The target was the PPPDE domain of the DeSI-like protein sdu1 from Schizosaccharomyces pombe.

Target sequence: MKVYINVYDLMPDSPVNKLAWTLGLGIYHTGLVLEGKEYAFGAHEIPGSTGVFATMPRPPLEGCRWRCSIALPNCTLPKPDVDRILIRLSQEFTGLSYSLLERNCNHFTNAAAIELTGSPIPSFLNRISRIGLAFPTITNALL

Starting nanobody, numbered sequentially along the chain: EVQLVESGGGVVQPGGSLRLSCAASGFAFRSYNMYWYRQAAGIERELIASIIRDRDFHYVDSVKGRFTISRDNSENTMYLQMNSLRAEDTGLYYCAAEPREPRYGDFGSGYWGQGTLVTVSS

Backbone model:
């Protein structure tokens, strides 16, 4: 199975600065594409409900501009094992578990990439959240 | 049985025009978002145009001003009018449909057509 990620810029002049902060630090959002569907993770406030959702690839979401697609190694797992992984990740990535620094959309995409292909996503996609974790005193004061 | 059937592809010279059709059956066409994708050889499918909620029209920059997406809900058909065609427009064109609202945890919604080939060559 071919696997790739779609990378999106969050527009800096957008009125959705709070949403961009919620979706991930810095300017990137990602979705993982597998078998003609794009899987992504977002925040919501419904307890016990997954934050993982699927769309047609490259959805025309407001506030997001597609930047590029990055190919990952092919997934060699049988379809039932792929489905089991996606179900388990969807149970782990609940909408209330969303965290800008520790569990954002790119953390889901990274976890899925490792389990499906053995390869992580490019590390620059979460650079801002890693900087925030490296300086917790300053980060906690600002939060 | 859900079906999306593309038609209208063919060979055309640069600067020419084509009109693609996507005939839909087996679902409530009016309640679905509709999409056109393009796939050139050796790359992944690229979204080129969409109709969201019958009124929000989106185009990628490379086709804006040249391509027009439309739908006829009484005929369950979506169209792509392609004008001023260029060599880089060559590819397999797919229609796609999905329900208007994404659903958390529902990974089985959404449909693809089989594609229609467009070749732009001198």
């Amino acid at each position: 199975m071919k696997v790739y990620i779609n990378v999106y810029d969050l527009m800096p002049d957008s009125p959705v600065n709070k949403l961009a902060w919620t979706l991930g630090l810095g300017i990137y959002h990602t979705g993982l594409v597998l078998e003609g569907k794009e899987y992504a993770f977002g925040a919501h406030e419904i307890p016990g409900s997954t934050g993982v959702f699927a769309t047609m690839p490259r959805p025309p979401l407001e506030g997001c501009r597609w930047r590029c697609s990055i190919a990952l190694p092919n997934c060699t797992l049988p379809k039932p094992d792929v489905d089991r992984i996606l179900i388990r990740l969807s149970q782990e990535f609940t909408g209330l578990s969303y965290s800008l620094l520790e569990r954002n959309c790119n953390h889901f995409t990274n976890a899925a990439a490792i389990e499906l292909t053995g390869s992580p996503i490019p590390s620059f996609l979460n650079r801002i959240s890693r900087i925030g974790l490296a300086f917790p005193t300053i980060t906690n004061a600002l939060l | 049985e859900v079906q999306l059937v593309e038609s209208g592809g063919g060979v055309v010279q640069p600067g020419g025009s084509l009109r693609l059709s996507c005939a839909a059956s087996g679902f409530a066409f009016r309640s679905y978002n509709m999409y056109w994708y393009r796939q050139a050889a050796g790359i992944e499918r690229e979204l080129i145009a969409s109709i969201i909620r019958d009124r929000d029209f989106h185009y990628v920059d490379s086709v804006k001003g040249r391509f027009t997406i439309s739908r006829d809900n009484s005929e369950n058909t979506m169209y792509l009018q392609m004008n001023s065609l260029r060599a880089e427009d060559t590819g397999l064109y797919y229609c796609a449909a999905e329900p208007r609202e994404p659903r958390y945890g529902d990974f089985g919604s959404g449909y693809w057509g089989q594609g229609t080939l467009v070749t732009v060559s001198s």

Nothing was measured at the bench; all structures and effects on binding are computational predictions.

The first candidate carried I52T in CDR2, where the binder's Ile52 rested against the target's Pro60. It came out ahead of the starting design in the prediction and became the parent. Thr52 made no lasting contact with the target, while Pro102 in CDR3 picked up target Thr55. The smaller side chain may have let the binder settle differently, though the contacts did not clearly explain the gain.

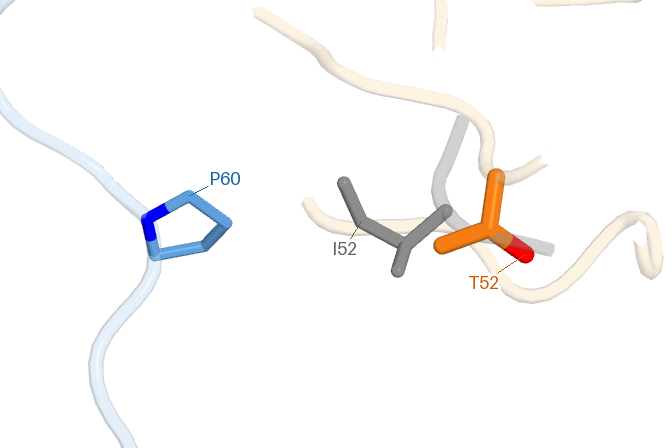
I52T beside target Pro60, with the old side chain in gray, the new one in orange and the target in blue. Each close-up shows one of several predicted models, with close polar atoms joined by dashes; the text goes by what most predictions agree on, which may be fewer bonds.

A97F+E98Y+D106Y put three aromatic residues into CDR3. Ala97 and Asp106 had only grazed target Met56 and Ala54, respectively, whereas Glu98 lay against target Thr55 and Met56 and hydrogen-bonded to the Met56 backbone. The combination was computed to be very unfavorable and was dropped. The binder could no longer be placed reliably on the target. The added bulk may have distorted the loop, but no single edit could be blamed.

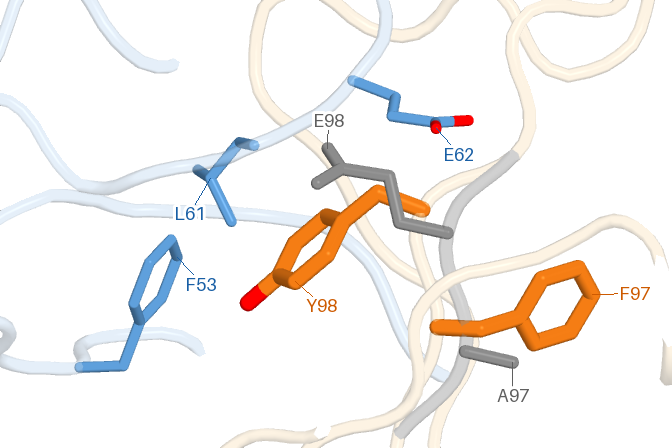
E98Y and A97F with target Phe53, Leu61 and Glu62, the parent superimposed on the candidate's pose.

G110V added a side chain at a CDR3 glycine that just brushed target Met56. The candidate scored about level with the parent and was not kept. Val110 covered target Ala54, Thr55 and Met56, and framework Glu44 gained packing against target Lys2. However, binder Leu47, Pro102 and Phe107 lost touch with target Arg58, Thr55 and Ser90, respectively, so gains and losses may have cancelled.

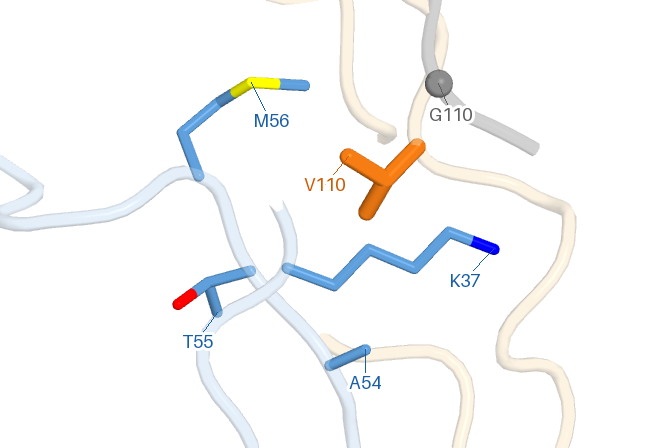
G110V with target Lys37, Ala54, Thr55 and Met56.

In T52V+G105P, one edit replaced the binder's Thr52, which had no regular partner, and the other replaced Gly105 in CDR3, whose backbone hydrogen-bonded to that of target Val52. The pair was expected to hurt binding badly, and the parent stayed. No dependable binding mode emerged. Proline lacks an amide hydrogen and restricts the backbone, which made G105P the likelier cause, although it was never tried alone.

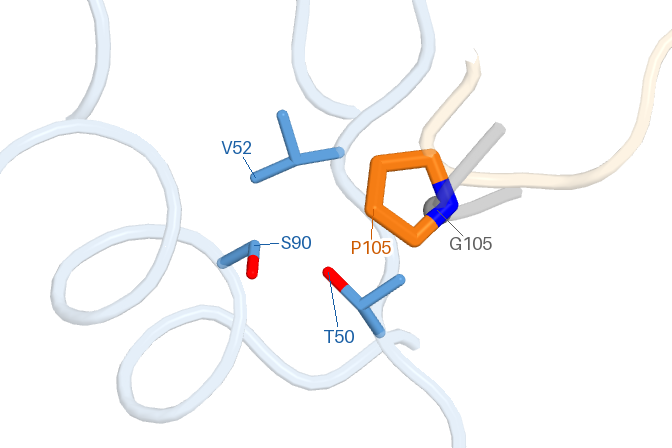
G105P with target Thr50, Val52 and Ser90.

Next came D56T+R100S+G108D. Neither Asp56 in CDR2 nor Arg100 in CDR3 consistently touched the target, and Gly108 in CDR3 only skimmed target Lys37. The edits were predicted to be harmless but no improvement, and were set aside. Asp108 formed a salt bridge with that lysine, and binder Glu44 and Ser50 gained packing against target Lys2 and Pro60. Perhaps offsetting this, binder Pro102 lost target Thr55, and Phe107 lost target Ala54 and Ser90.

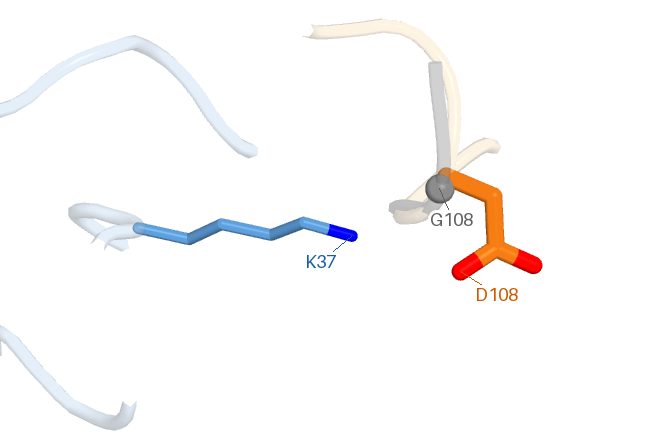
G108D with target Lys37.

E98D+G108D+G110V shortened the binder glutamate that lay on target Thr55 and Met56, and replaced the two glycines bordering target Lys37 and Met56. This candidate scored above the parent and took its place. Asp98 kept the hydrogen bond to the Met56 backbone, Asp108 paired with Lys37, and Val110 spread across target Lys37, Ala54, Thr55 and Met56. The contacts of binder Pro102 with target Thr55 and of Phe107 with target Ser90 were again lost. Both glycine edits had appeared in neutral candidates, so the benefit may have come from the shorter acid, from combining the salt bridge with the valine's packing, or from both.

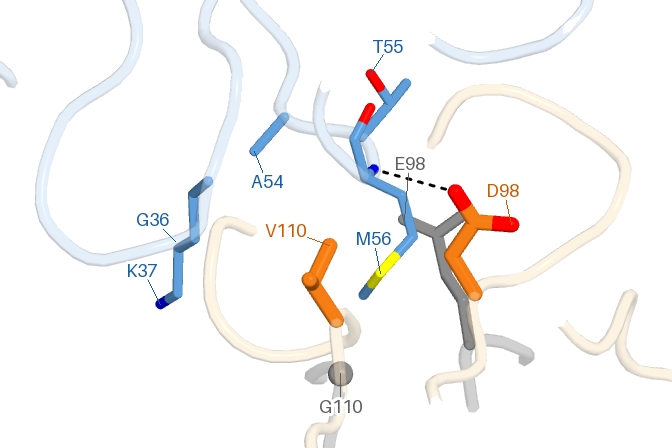
G110V and E98D with target Gly36, Lys37, Ala54, Thr55 and Met56.

F57I changed a CDR2 phenylalanine that had no persistent contact with the target. It was computed to be neutral, leaving the parent in place. Ile57 found no partner either, consistent with a position outside the interface.

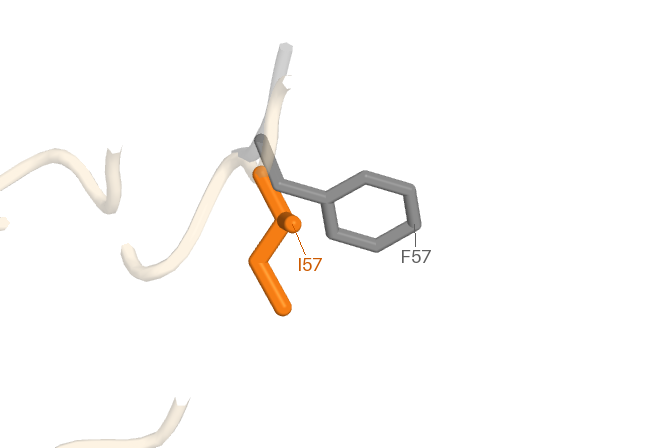
F57I on the binder, with no target residue near enough to draw.

A96V+Y104V+V110F altered three contacting residues of CDR3. Ala96 sat against target Met56, Tyr104 lay among target His44, Thr50, Gly51 and Phe53, and Val110 covered target Lys37 and Ala54 through Met56. The candidate came out far behind in the prediction and was discarded. Its position on the target was too uncertain to assign contacts. Crowding around Met56 and loss of the tyrosine ring were both plausible causes.

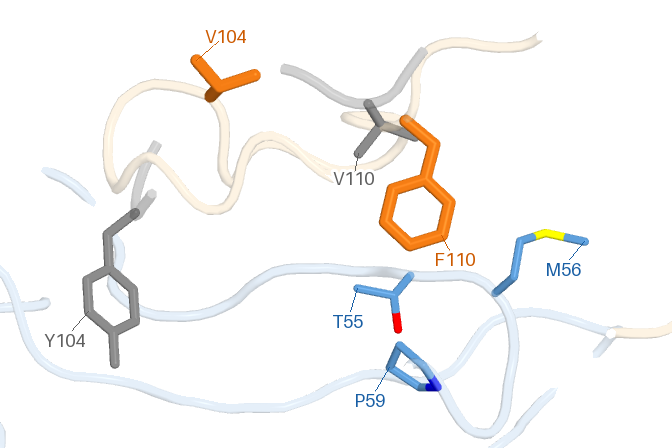
V110F and Y104V with target Thr55, Met56 and Pro59, the parent overlaid on the candidate's pose.

Y104L changed only that tyrosine, removing its ring from target His44, Thr50, Gly51 and Phe53. The edit was predicted to be very harmful, so Tyr104 stayed. Again there was no convincing model of the complex. Hydrophobicity alone was apparently insufficient here: the site probably needed the broad, flat ring, its hydroxyl, or both, which also fitted the candidate with valine at this position.

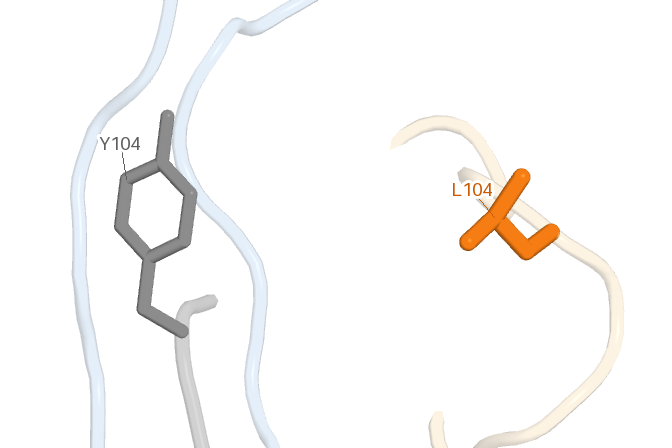
Y104L with the parent superimposed on the candidate's pose and no target residue close enough to show.

D98Y replaced the binder aspartate that leaned on target Met56 and hydrogen-bonded to its backbone. It scored below the parent and was not carried forward. Tyr98 touched target Lys37 and Met56, but the hydrogen bond was gone, as were the salt bridge from binder Asp108 and the packing of Ala96 and Pro102 against target Met56 and Phe53. New framework contacts, including a salt bridge from Glu46 to target Arg58, evidently did not compensate. The large ring probably disturbed a closely fitted part of CDR3.

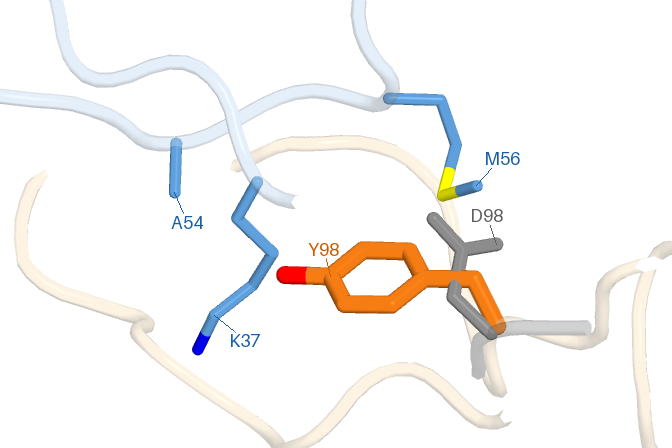
D98Y with target Lys37, Ala54 and Met56, the parent overlaid on the candidate's pose.

F57I+R100S combined two earlier edits at binder positions with no stable hold on the target. Together they were expected to help, and the candidate became the parent. Neither Ile57 nor Ser100 engaged the target, so the contacts offered no explanation. F57I alone had been neutral on the same parent, which pointed to R100S or to the pairing.

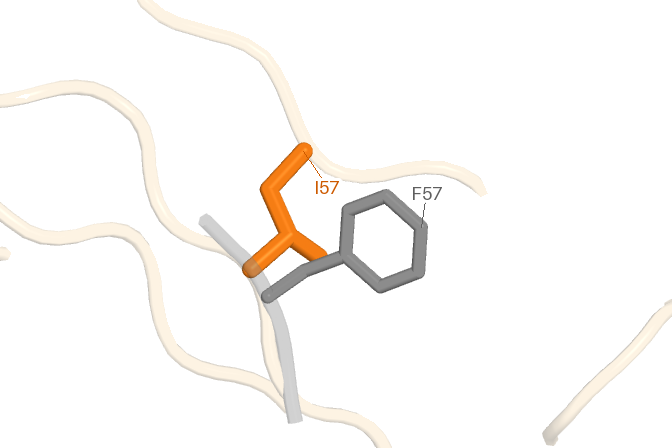
F57I in CDR2, with no target residue within drawing range.

S50V placed a small hydrophobic side chain in CDR2, where the parent's Ser50 made no sustained target contact. The edit was computed to be favorable and was kept. Val50 packed against target Pro60, and three other binder residues gained contacts: Tyr35 with target Pro59, Leu47 with Arg58, and Thr52 with Pro60. Valine likely suited the nonpolar proline ring better than serine had, helping this face of the binder close against the target loop.

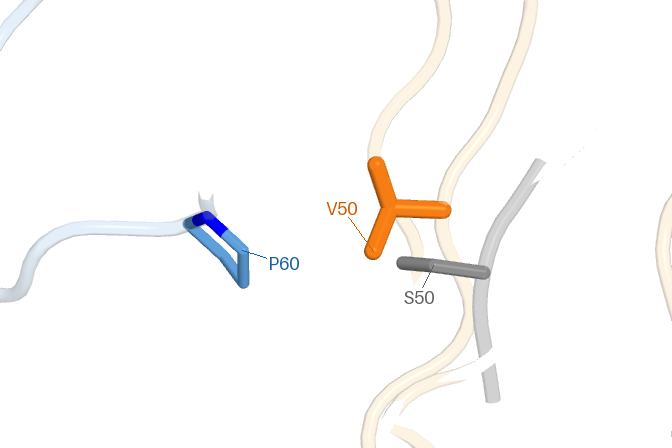
S50V with target Pro60.

D56N+D98E+S100A changed two binder residues without regular partners, Asp56 and Ser100, and lengthened Asp98, which touched target Thr55 and Met56 and bonded to the Met56 backbone. The candidate scored far below the parent and was dropped. Glu98 kept those interactions, while Asn56 and Ala100 stayed unengaged. Binder Tyr35 lost target Pro59 and Pro60, and Tyr37 lost its packing against target Pro57, although Leu47 and His58 reached target Pro60 and Phe107 reached target Leu86. The longer acid may have shifted the tyrosines off the prolines, but its effect was not isolated.

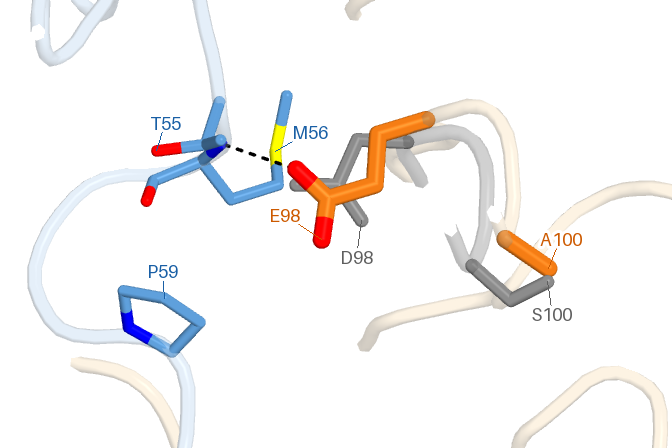
D98E and S100A with target Thr55, Met56 and Pro59.

A97T enlarged the CDR3 alanine that made only glancing contact with target Met56. It was predicted to be strongly harmful, and the parent was retained. No trustworthy placement of the binder resulted. So slight a contact could hardly explain this; the alanine may instead have supported the base of CDR3 in a space too tight for threonine or the phenylalanine tried earlier.

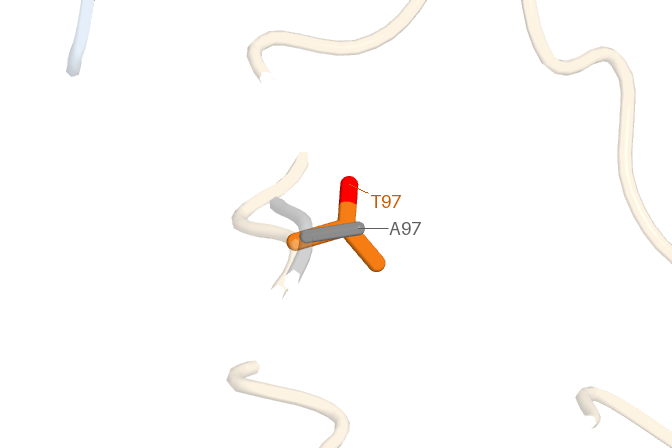
A97T with the parent laid over the candidate's pose and no target residue near enough to draw.

The best design overall was the candidate that added S50V, carrying S50V+I52T+F57I+E98D+R100S+G108D+G110V in all. It came out far ahead of the start in the prediction, with a confidently modelled interface.

Final sequence: EVQLVESGGGVVQPGGSLRLSCAASGFAFRSYNMYWYRQAAGIERELIAVITRDRDIHYVDSVKGRFTISRDNSENTMYLQMNSLRAEDTGLYYCAADPSEPRYGDFDSVYWGQGTLVTVSS

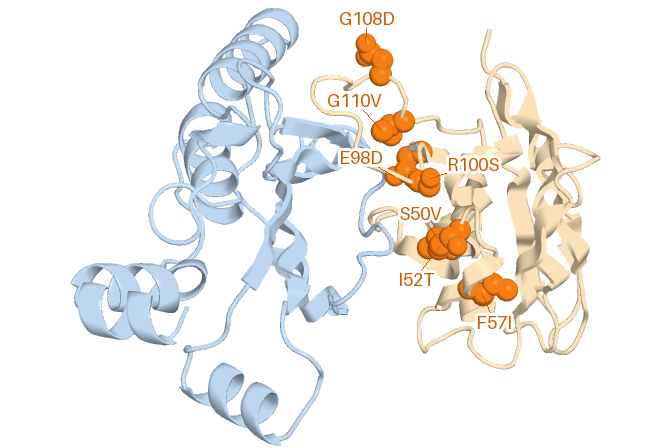
The whole final complex, with the target in pale blue, the binder in pale orange and side chains that differ from the start as orange spheres.

Against this target, the predictions favored a CDR3 fitted closely along target Val52 through Met56. That meant tyrosine at binder position 104, glycine at 105 for backbone pairing, and, as a set, a short acid at 98 for the Met56 backbone, an acid at 108 for target Lys37 and a compact hydrophobic residue at 110. Binder Phe107 and Trp112, never varied, added aromatic packing and backbone hydrogen bonds, and Glu44 paired with target Lys2. The target's proline-rich loop, Pro57 through Pro60, was best met by binder Tyr35 and Tyr37, with valine at 50 and threonine at 52. The predictions disfavored enlarging binder Ala97, an aromatic residue at 98 and an aliphatic one at 104. Less certainly, since these came only in combinations, they also argued against proline at 105, glutamate at 98 and further bulk at 96 and 110.